Nanobody design against a chytrid beta/gamma crystallin domain protein

The chemical problem at this site is covering oily and aromatic side chains without stranding the charged groups among them. The target is a beta/gamma crystallin 'Greek key' domain-containing protein from Chytridiomycetes, possibly just one domain of it. Its strands present tyrosines, a phenylalanine, a leucine and arginines, while neighbouring loops add further hydrophobic and charged residues. All structures and binding effects here are computed, not measured.

Target sequence: MKIPAIAAVIGLLATPSLAFQLDVYTQDNYAGQHKSLTNTGSLSGQYHSYKWQGTRSGHCVQFCNSNRDLGYRCDDYSNNAIWFTKAIVYKYPNKPGC

Starting nanobody (VHH): QVQLVESGGGSVQPGESLRLSCQASGRISDLDSMAWYRQAPGKQRELVARIFRGGYTYYGDSAWGRFTISRDNTRNTVYLQMTSLNVEDTAVYYCNGEIQRVIGPGDAEDYWGRGTQVTVSS

Folding the sequences together gives this model.
């Protein structure tokens, strides 16, 4: 198990931050082509499932289908069947729009 | 369905402390996060602090270093401990609870209290 390297930077005045990771998949049930993000940024494409690991990281992921806001997750969450075209990893509270 | 009721507001002098409480009815344990917002006269409502189910806490610039958000799931209560209050902290403080919806066109479901007044004056 990898130790989250990012967690040490934030801990003086708030809860410790942990490393985060977004995994997106082009098919339902975490199948098909796979991409990951471990930094802030975005992935665009045609995706149908995801895994988000971001509990206590201070980072969240925003999901979009074209310009439609599909919501966001900050704590760990996986969705085995959701159609989205963009996912944006950001530092809370700076939630981006679609 | 969740109802939120704030208490603990009042009038204090600069430099003093207050603790706000937000008592929830319903199923607070299912909320993804809880927060305190505030609105001063003539200003937009601003996020003061938020605590996530997983334990992460966020503080807005106005609260950082002076306020502490905490959550007691057994009492269905969220707190805001405010210290070193100044006149700029005068506002109505609102409790917020959020449930993230992931299906279709649904936005996050928000629950809001009616607010509690905090007044800091000499």
């Amino acid at each position: 198990m990898k130790i989250p390297a990012i967690a040490a930077v934030i801990g003086l005045l708030a809860t410790p931050s942990l490393a985060f990771q977004l995994d997106v998949y082009t098919q339902d049930n975490y199948a098909g082509q796979h991409k990951s993000l471990t930094n802030t940024g975005s992935l665009s494409g045609q995706y149908h499932s995801y895994k988000w690991q971001g509990t206590r990281s201070g980072h969240c992921v925003q999901f979009c289908n074209s310009n439609r806001d599909l919501g966001y997750r900050c704590d760990d969450y996986s969705n085995n069947a959701i159609w989205f075209t963009k996912a944006i990893v950001y530092k809370y509270p700076n939630k981006p729009g679609c | 369905q969740v109802q939120l009721v704030e208490s603990g507001g009042g009038s204090v002098q600069p430099g003093e402390s207050l603790r706000l409480s937000c008592q929830a009815s319903g199923r607070i344990s299912d909320l993804d996060s809880m927060a305190w917002y505030r609105q001063a006269p003539g200003k937009q409502r601003e996020l003061v602090a938020r605590i996530f189910r997983g334990g992460y806490t966020y503080y807005g610039d106005s609260a950082w270093g002076r306020f502490t958000i905490s959550r007691d799931n057994t009492r269905n209560t969220v707190y805001l401990q405010m210290t070193s209050l100044n006149v700029e902290d005068t506002a109505v403080y609102y409790c917020n609870g959020e449930i993230q919806r992931v299906i279709g066109p649904g936005d996050a479901e928000d629950y809001w209290g009616r607010g509690t007044q905090v007044t800091v004056s000499s």

Numbering is sequential along each chain, with no antibody scheme. Initially, the binder's framework L47 and CDR2 residues R50, F52 and Y58 gather around target Y92, while its CDR3 runs past target R68, Y72 and R73. Every replacement is in the binder, and each variant is built on and compared with the running best, beginning with this design.

1. With R to Y at position 50 and G to W at position 55, the binder is predicted to bind far less strongly. Binder R50 had hydrogen-bonded to and packed against target Y92, while binder G55 only grazed target R56. The variant has no reliable pose, so crowding by the new rings is only a guess. The start remains the running best.

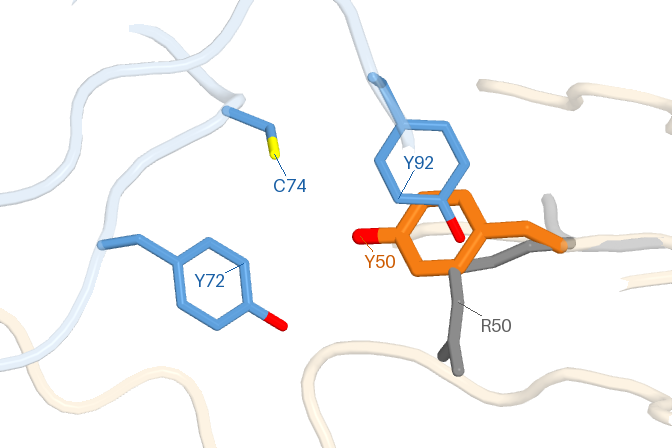
R to Y at position 50 near target Y72, C74 and Y92, with the old side chain gray, the new one orange and target residues blue. Dashes in these pictures mark polar contacts in a single prediction; the text counts only contacts that most of the models share.

2. Honestly, the variant with R to T at position 50, Y to G at position 56 and P to L at position 105 looks like a predicted improvement. The smaller threonine keeps both the hydrogen bond and the packing with target Y92. Position 56 gives up its packing against target R56 and G58, but the binder's G55 backbone now hydrogen-bonds to that arginine. Binder L105 reaches target I82, and binder L47 and I103 gain target P93 and L70, respectively. Less bulk in CDR2 may let the binder settle better. All three replacements carry forward.

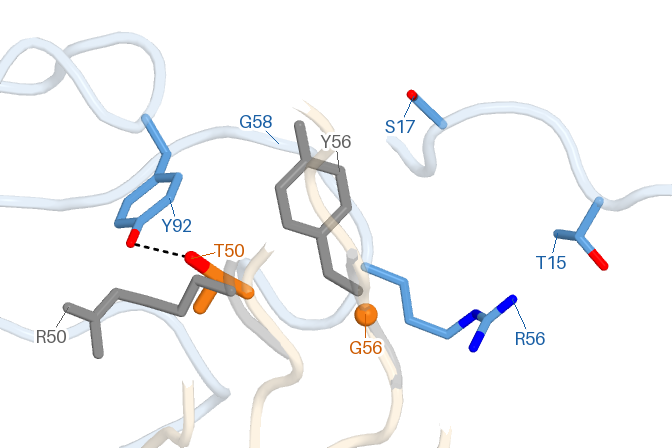
Y to G at position 56 and R to T at position 50, with target R56, G58 and Y92.

3. Under Y to M at position 58 and E to W at position 98, the modelled interface becomes much weaker. The binder docks differently: position 58 leaves target Y92 and P93 for Y50, F63 and G71, and position 98 trades its hydrogen bond to target Y72 for packing on N65 and R68. The old pairings probably help set the orientation. Variant 2 stays the running best.

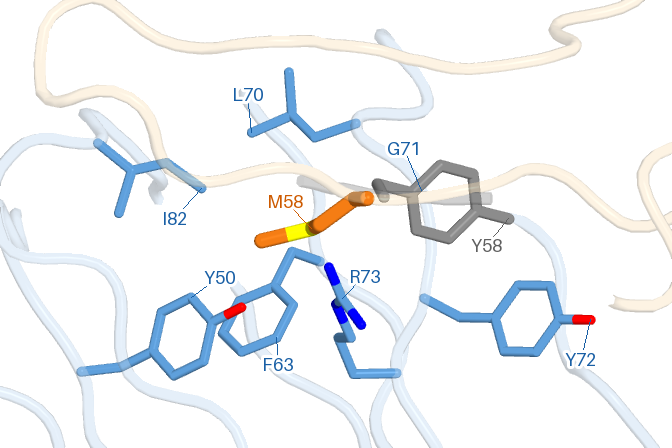
Y to M at position 58 near target Y50, F63 and G71, with the old binder laid onto the new pose.

4. Here's the takeaway for F to W at position 52, I to L at position 103 and G to D at position 104: predicted binding deteriorates sharply. Binder W52 still covers target C74 and Y92. Binder L103 stays in the hydrophobic patch around target Y50, F63 and L70, but exchanges G71 and Y72 for I82 and F84. Position 104 loses its backbone-to-backbone hydrogen bond with target L70, perhaps because that pairing needs glycine's conformational freedom. None is kept.

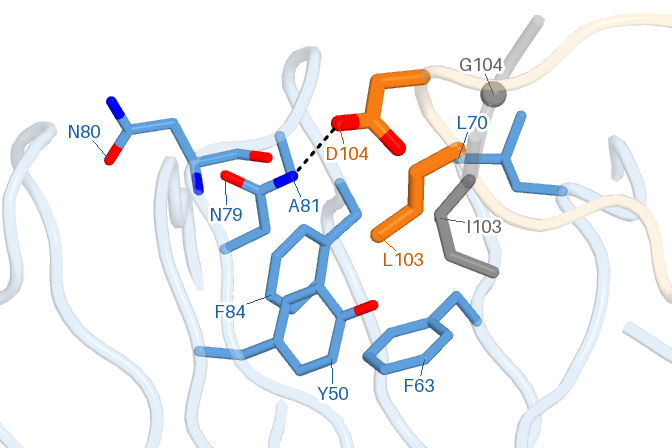
I to L at position 103 and G to D at position 104, with target Y50, F63, L70 and F84.

5. The computed verdict on G to K at position 56 and L to I at position 105: binding is much worse. No dependable pose emerges. Lysine could bring positive charge close to target R56, and isoleucine could alter the packing on target I82, but neither idea can be checked. Both are dropped.

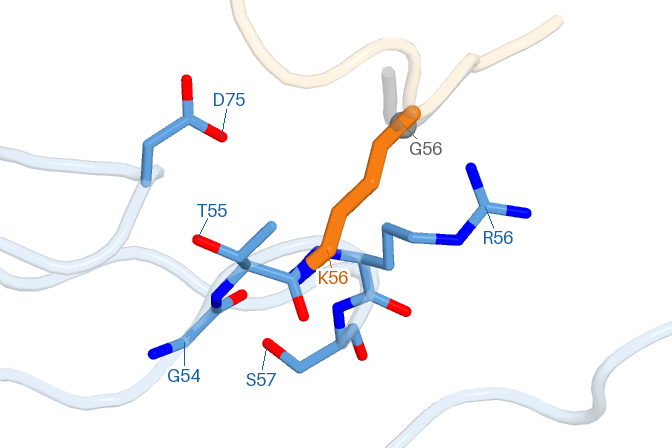
G to K at position 56 near target R56 and D75, with the variant laid onto the earlier design's pose.

6. Our model suggests that Y to R at position 58 and G to T at position 104 greatly hinder recognition of the target. The pose is too uncertain to read. The pair removes the ring lying against target Y92 and P93 and puts a branched side chain where the binder's backbone meets target L70, plausibly disturbing both ends of the interface. Variant 2 stands.

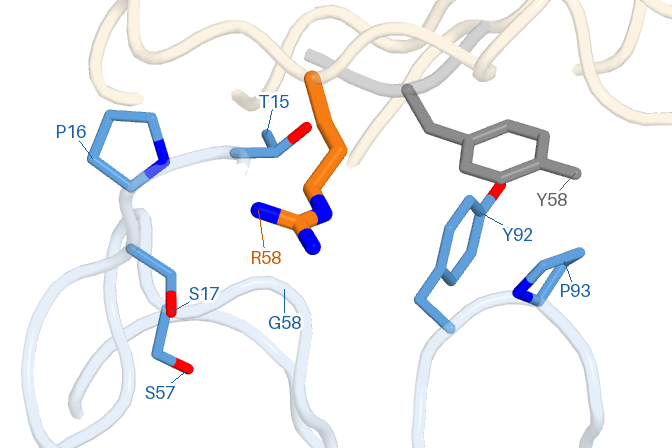
Y to R at position 58, with target G58, Y92 and P93.

7. Given F to L at position 52, I to V at position 103 and G to N at position 104, the binder is expected to bind far less strongly. There is no trustworthy pose. Leucine offers target C74 and Y92 no ring, valine has less carbon to fill the patch at target F63, and asparagine restricts the backbone more than glycine. Any of these could matter, and none is kept.

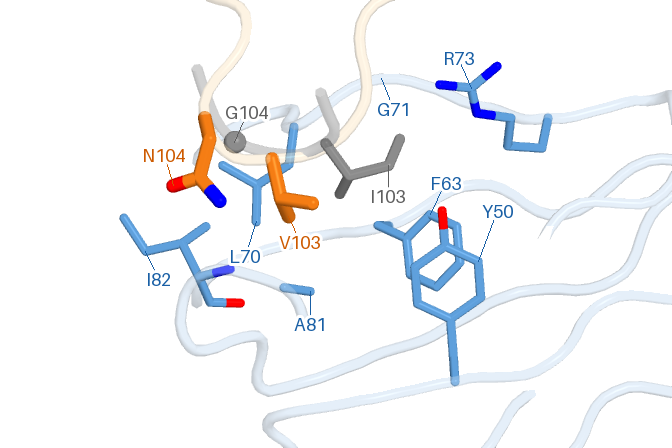
I to V at position 103 and G to N at position 104, with target Y50, F63 and L70.

8. The variant with V to P at position 102 and D to N at position 110 honestly looks like a step forward in the prediction. The contacts don't explain it: position 102 only brushes target R73 before and after, and position 110 has no lasting contact either way. Proline may steady CDR3 beside binder I103, or losing a negative charge may help indirectly. This becomes the running best.

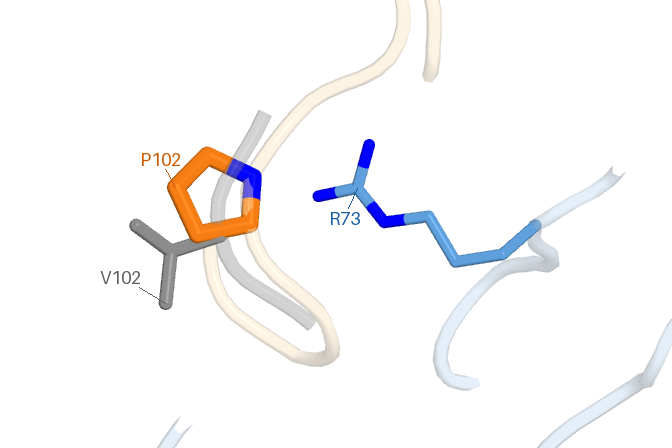
V to P at position 102, with target R73.

9. Under F to L at position 52, G to R at position 56 and Y to I at position 58, the predicted interface weakens greatly. No convincing pose is found. The binder loses two rings that packed on target Y92 and may place a positive charge beside target R56, all plausible costs. Variant 8 stays the running best.

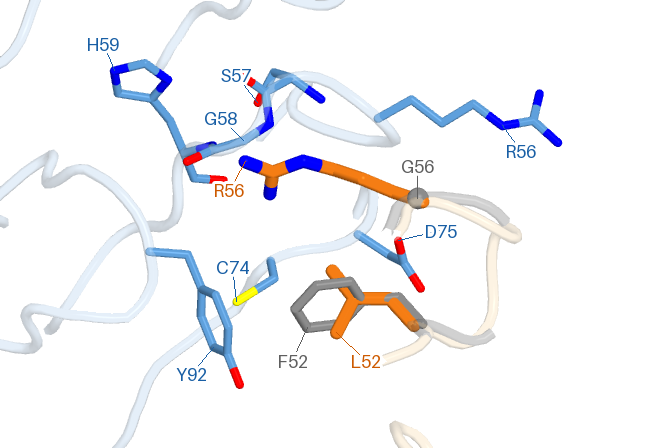
G to R at position 56 and F to L at position 52 near target R56, C74 and Y92, with the variant laid onto the earlier design's pose.

10. The takeaway for T to R at position 50, G to Y at position 56 and L to P at position 105 is that modelled binding deteriorates badly. This undoes variant 2, and the pose shifts. Binder Y56 again packs on target R56 and G58, and binder D32 gains a salt bridge with target R73. However, binder L47 loses target P93, binder R101 loses its backbone hydrogen bond to target R73, and binder I103 and position 105 lose target G71 and I82, respectively. The gains apparently cannot pay for the altered seating, and the reversal is discarded.

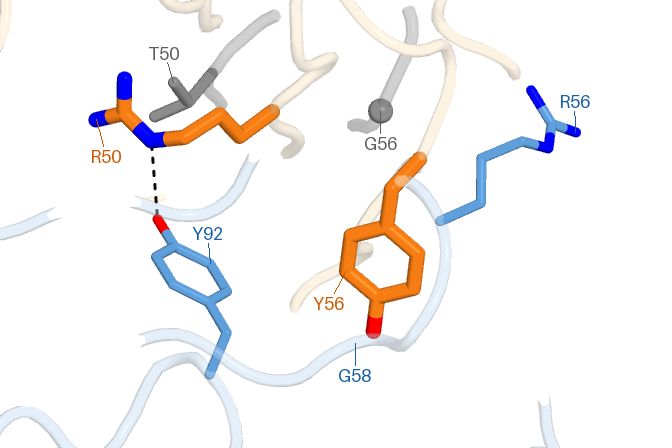
T to R at position 50 and G to Y at position 56, with target R56, G58 and Y92.

11. The predicted binding verdict on Q to L at position 100 and L to V at position 105: improved. Binder Q100 had packed on target Y72 and hydrogen-bonded to R73; leucine packs against both, probably suiting the ring and the arginine's hydrocarbon stem. Binder V105 lets go of target I82, so that contact seems dispensable, while binder I103 picks up target A81. Both replacements join the running best.

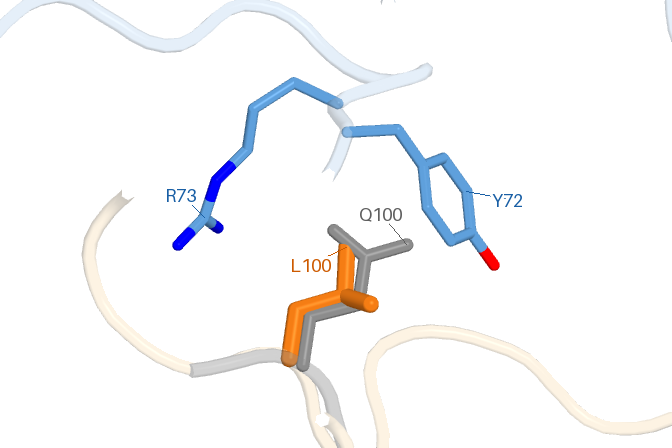
Q to L at position 100, with target Y72 and R73.

12. Our model suggests that G to N at position 56 and Y to D at position 58 severely hinder recognition. No credible pose remains. A short, charged aspartate is probably a poor substitute for a ring against target Y92 and P93, though asparagine near target R56 may also contribute. Variant 11 stands.

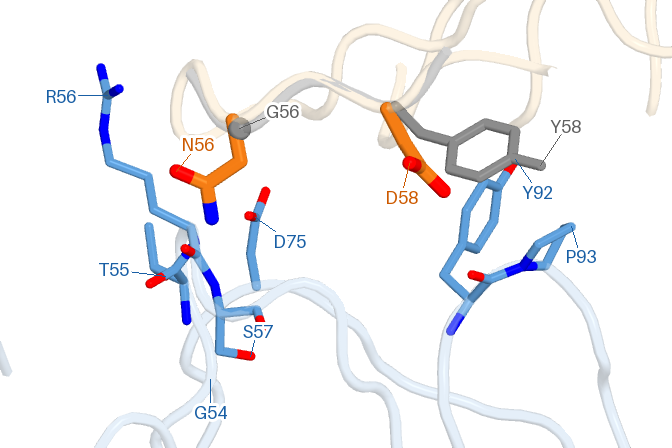
Y to D at position 58 and G to N at position 56 near target R56, Y92 and P93, with the variant laid onto the earlier design's pose.

13. If the binder takes L to Q at position 100 and P to V at position 102, it is predicted to bind less strongly. Glutamine keeps target Y72 but loses the packing on R73, and valine, like proline, scarcely reaches that arginine. Reduced packing, a looser loop or both could be responsible. Neither is kept.

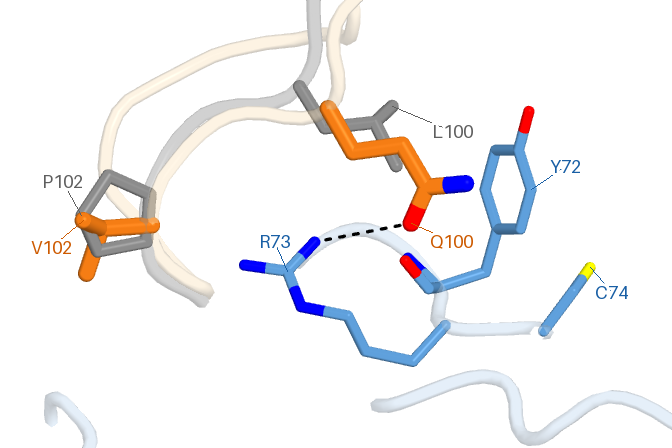
L to Q at position 100 and P to V at position 102, with target Y72 and R73.

14. Honestly, the variant with F to Y at position 52, Y to S at position 58 and I to L at position 103 looks like a big predicted step backward. Its placement is unreliable. Serine is probably too small to cover target Y92 and P93, but the added hydroxyl at 52 and the different branching at 103 share suspicion. The running best is unchanged.

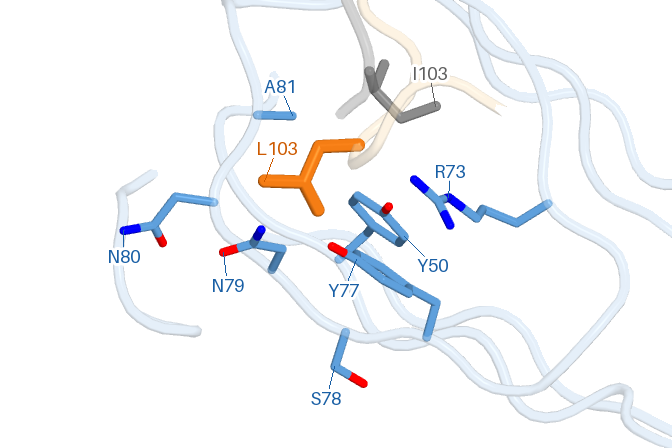
I to L at position 103 near target Y50 and A81, with the variant laid onto the earlier design's pose.

15. Under G to S at position 54 and Y to R at position 58, the computed interface becomes far weaker. Serine keeps the backbone hydrogen bonds to target R56 and D75 and adds its own to D75, but binder R53 loses its backbone bond to that aspartate. Binder R58 retains target Y92, trades P93 for G58 and sits near target K91, where like charges probably repel. Both are dropped.

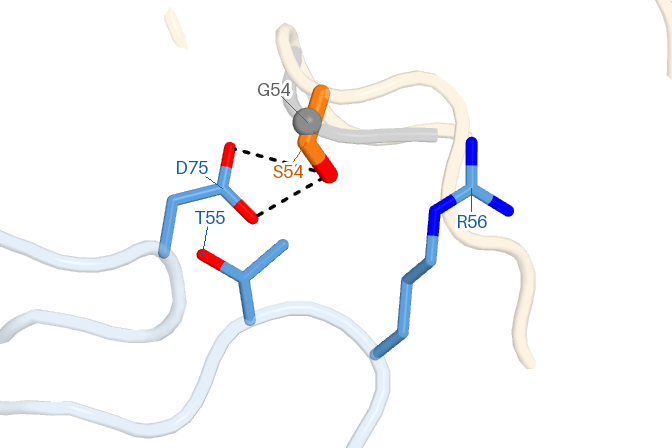
G to S at position 54, with target T55, R56 and D75.

16. For E to R at position 98, L to Q at position 100 and P to V at position 102, the takeaway is that predicted binding deteriorates. Binder R98 still hydrogen-bonds to and packs on target Y72, so that contact does not seem to require an acid. Binder Q100 forms hydrogen bonds with target Y72 and R73. Binder I103 and V105 gain target I82, but I103 loses target Y72 and binder G104 loses its pairing with target L70. The last two replacements already fared worse in variant 13, so arginine cannot be singled out. Variant 11 stands.

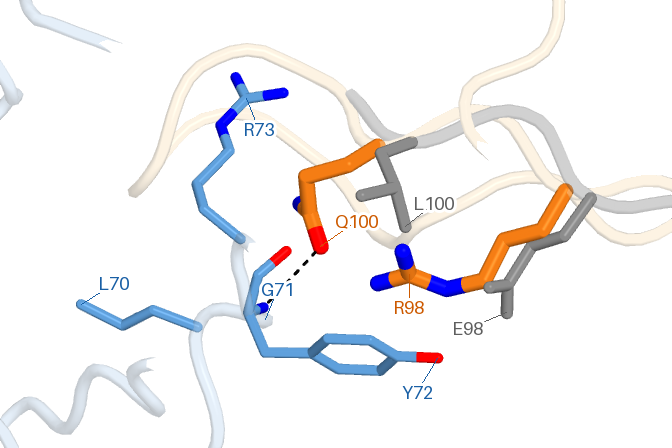
L to Q at position 100 and E to R at position 98, with target L70, Y72 and R73.

17. The modelled verdict on G to Y at position 56 and P to V at position 102: binding is much worse. Tyrosine restores packing on target R56 and G58, while valine only skims target R73, Y77 and N79, so the contacts don't explain the loss. That valine came with milder losses in variants 13 and 16, which casts suspicion on the tyrosine without isolating it. Neither is kept.

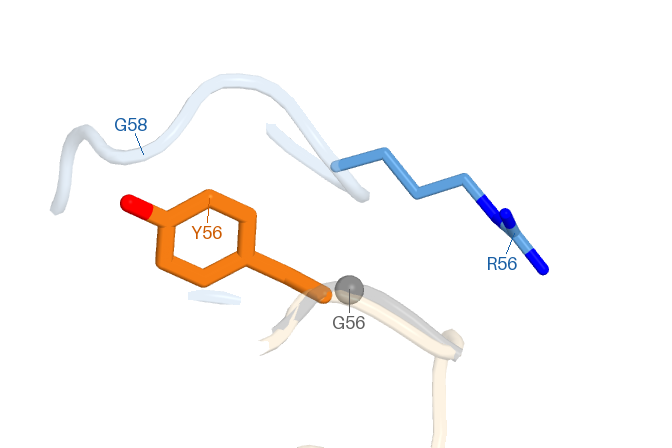
G to Y at position 56, with target R56 and G58.

The best design overall is variant 11, which carries T50, G56, L100, P102, V105 and N110. It has a confidently modelled interface and is predicted to bind far better than the start.

Final sequence: QVQLVESGGGSVQPGESLRLSCQASGRISDLDSMAWYRQAPGKQRELVATIFRGGGTYYGDSAWGRFTISRDNTRNTVYLQMTSLNVEDTAVYYCNGEILRPIGVGDAENYWGRGTQVTVSS

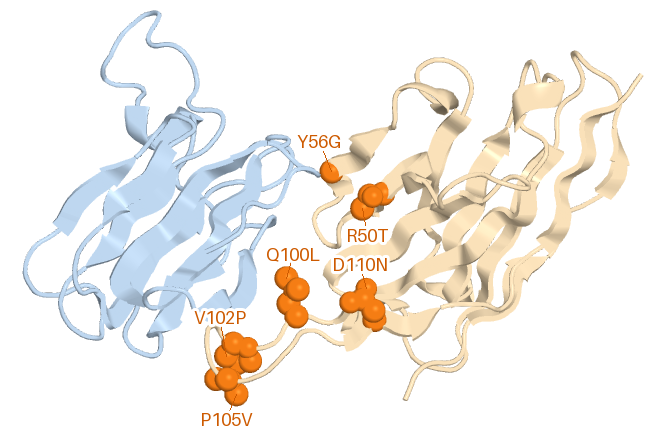
The final complex, with the target pale blue, the binder pale orange and side chains that differ from the start as orange spheres.

So what does this target want? Replacements always came in groups, so single-position preferences are inferences. Around target Y92 and P93, the predictions favor binder L47, a small hydrogen-bonding T50 and aromatic F52 and Y58. Beside target R56 and D75, they favor backbone hydrogen bonds from binder R53 and G54, with no side chain at binder position 56.

In CDR3, they favor a hydrogen-bonding side chain at 98 for target Y72, leucine at 100 against target Y72 and R73, and proline at 102. Binder I103 fills the hydrophobic patch around target Y50, F63 and L70, flanked by backbone hydrogen bonds from binder R101 to target R73 and from binder G104 to target R68 and L70.

The predictions argue against replacing binder F52, Y58, I103 or G104, adding a side chain at binder position 56, or putting positive charge near target K91. They also give little reason to chase an extra hydrogen bond or salt bridge at the expense of the existing packing and backbone pairing.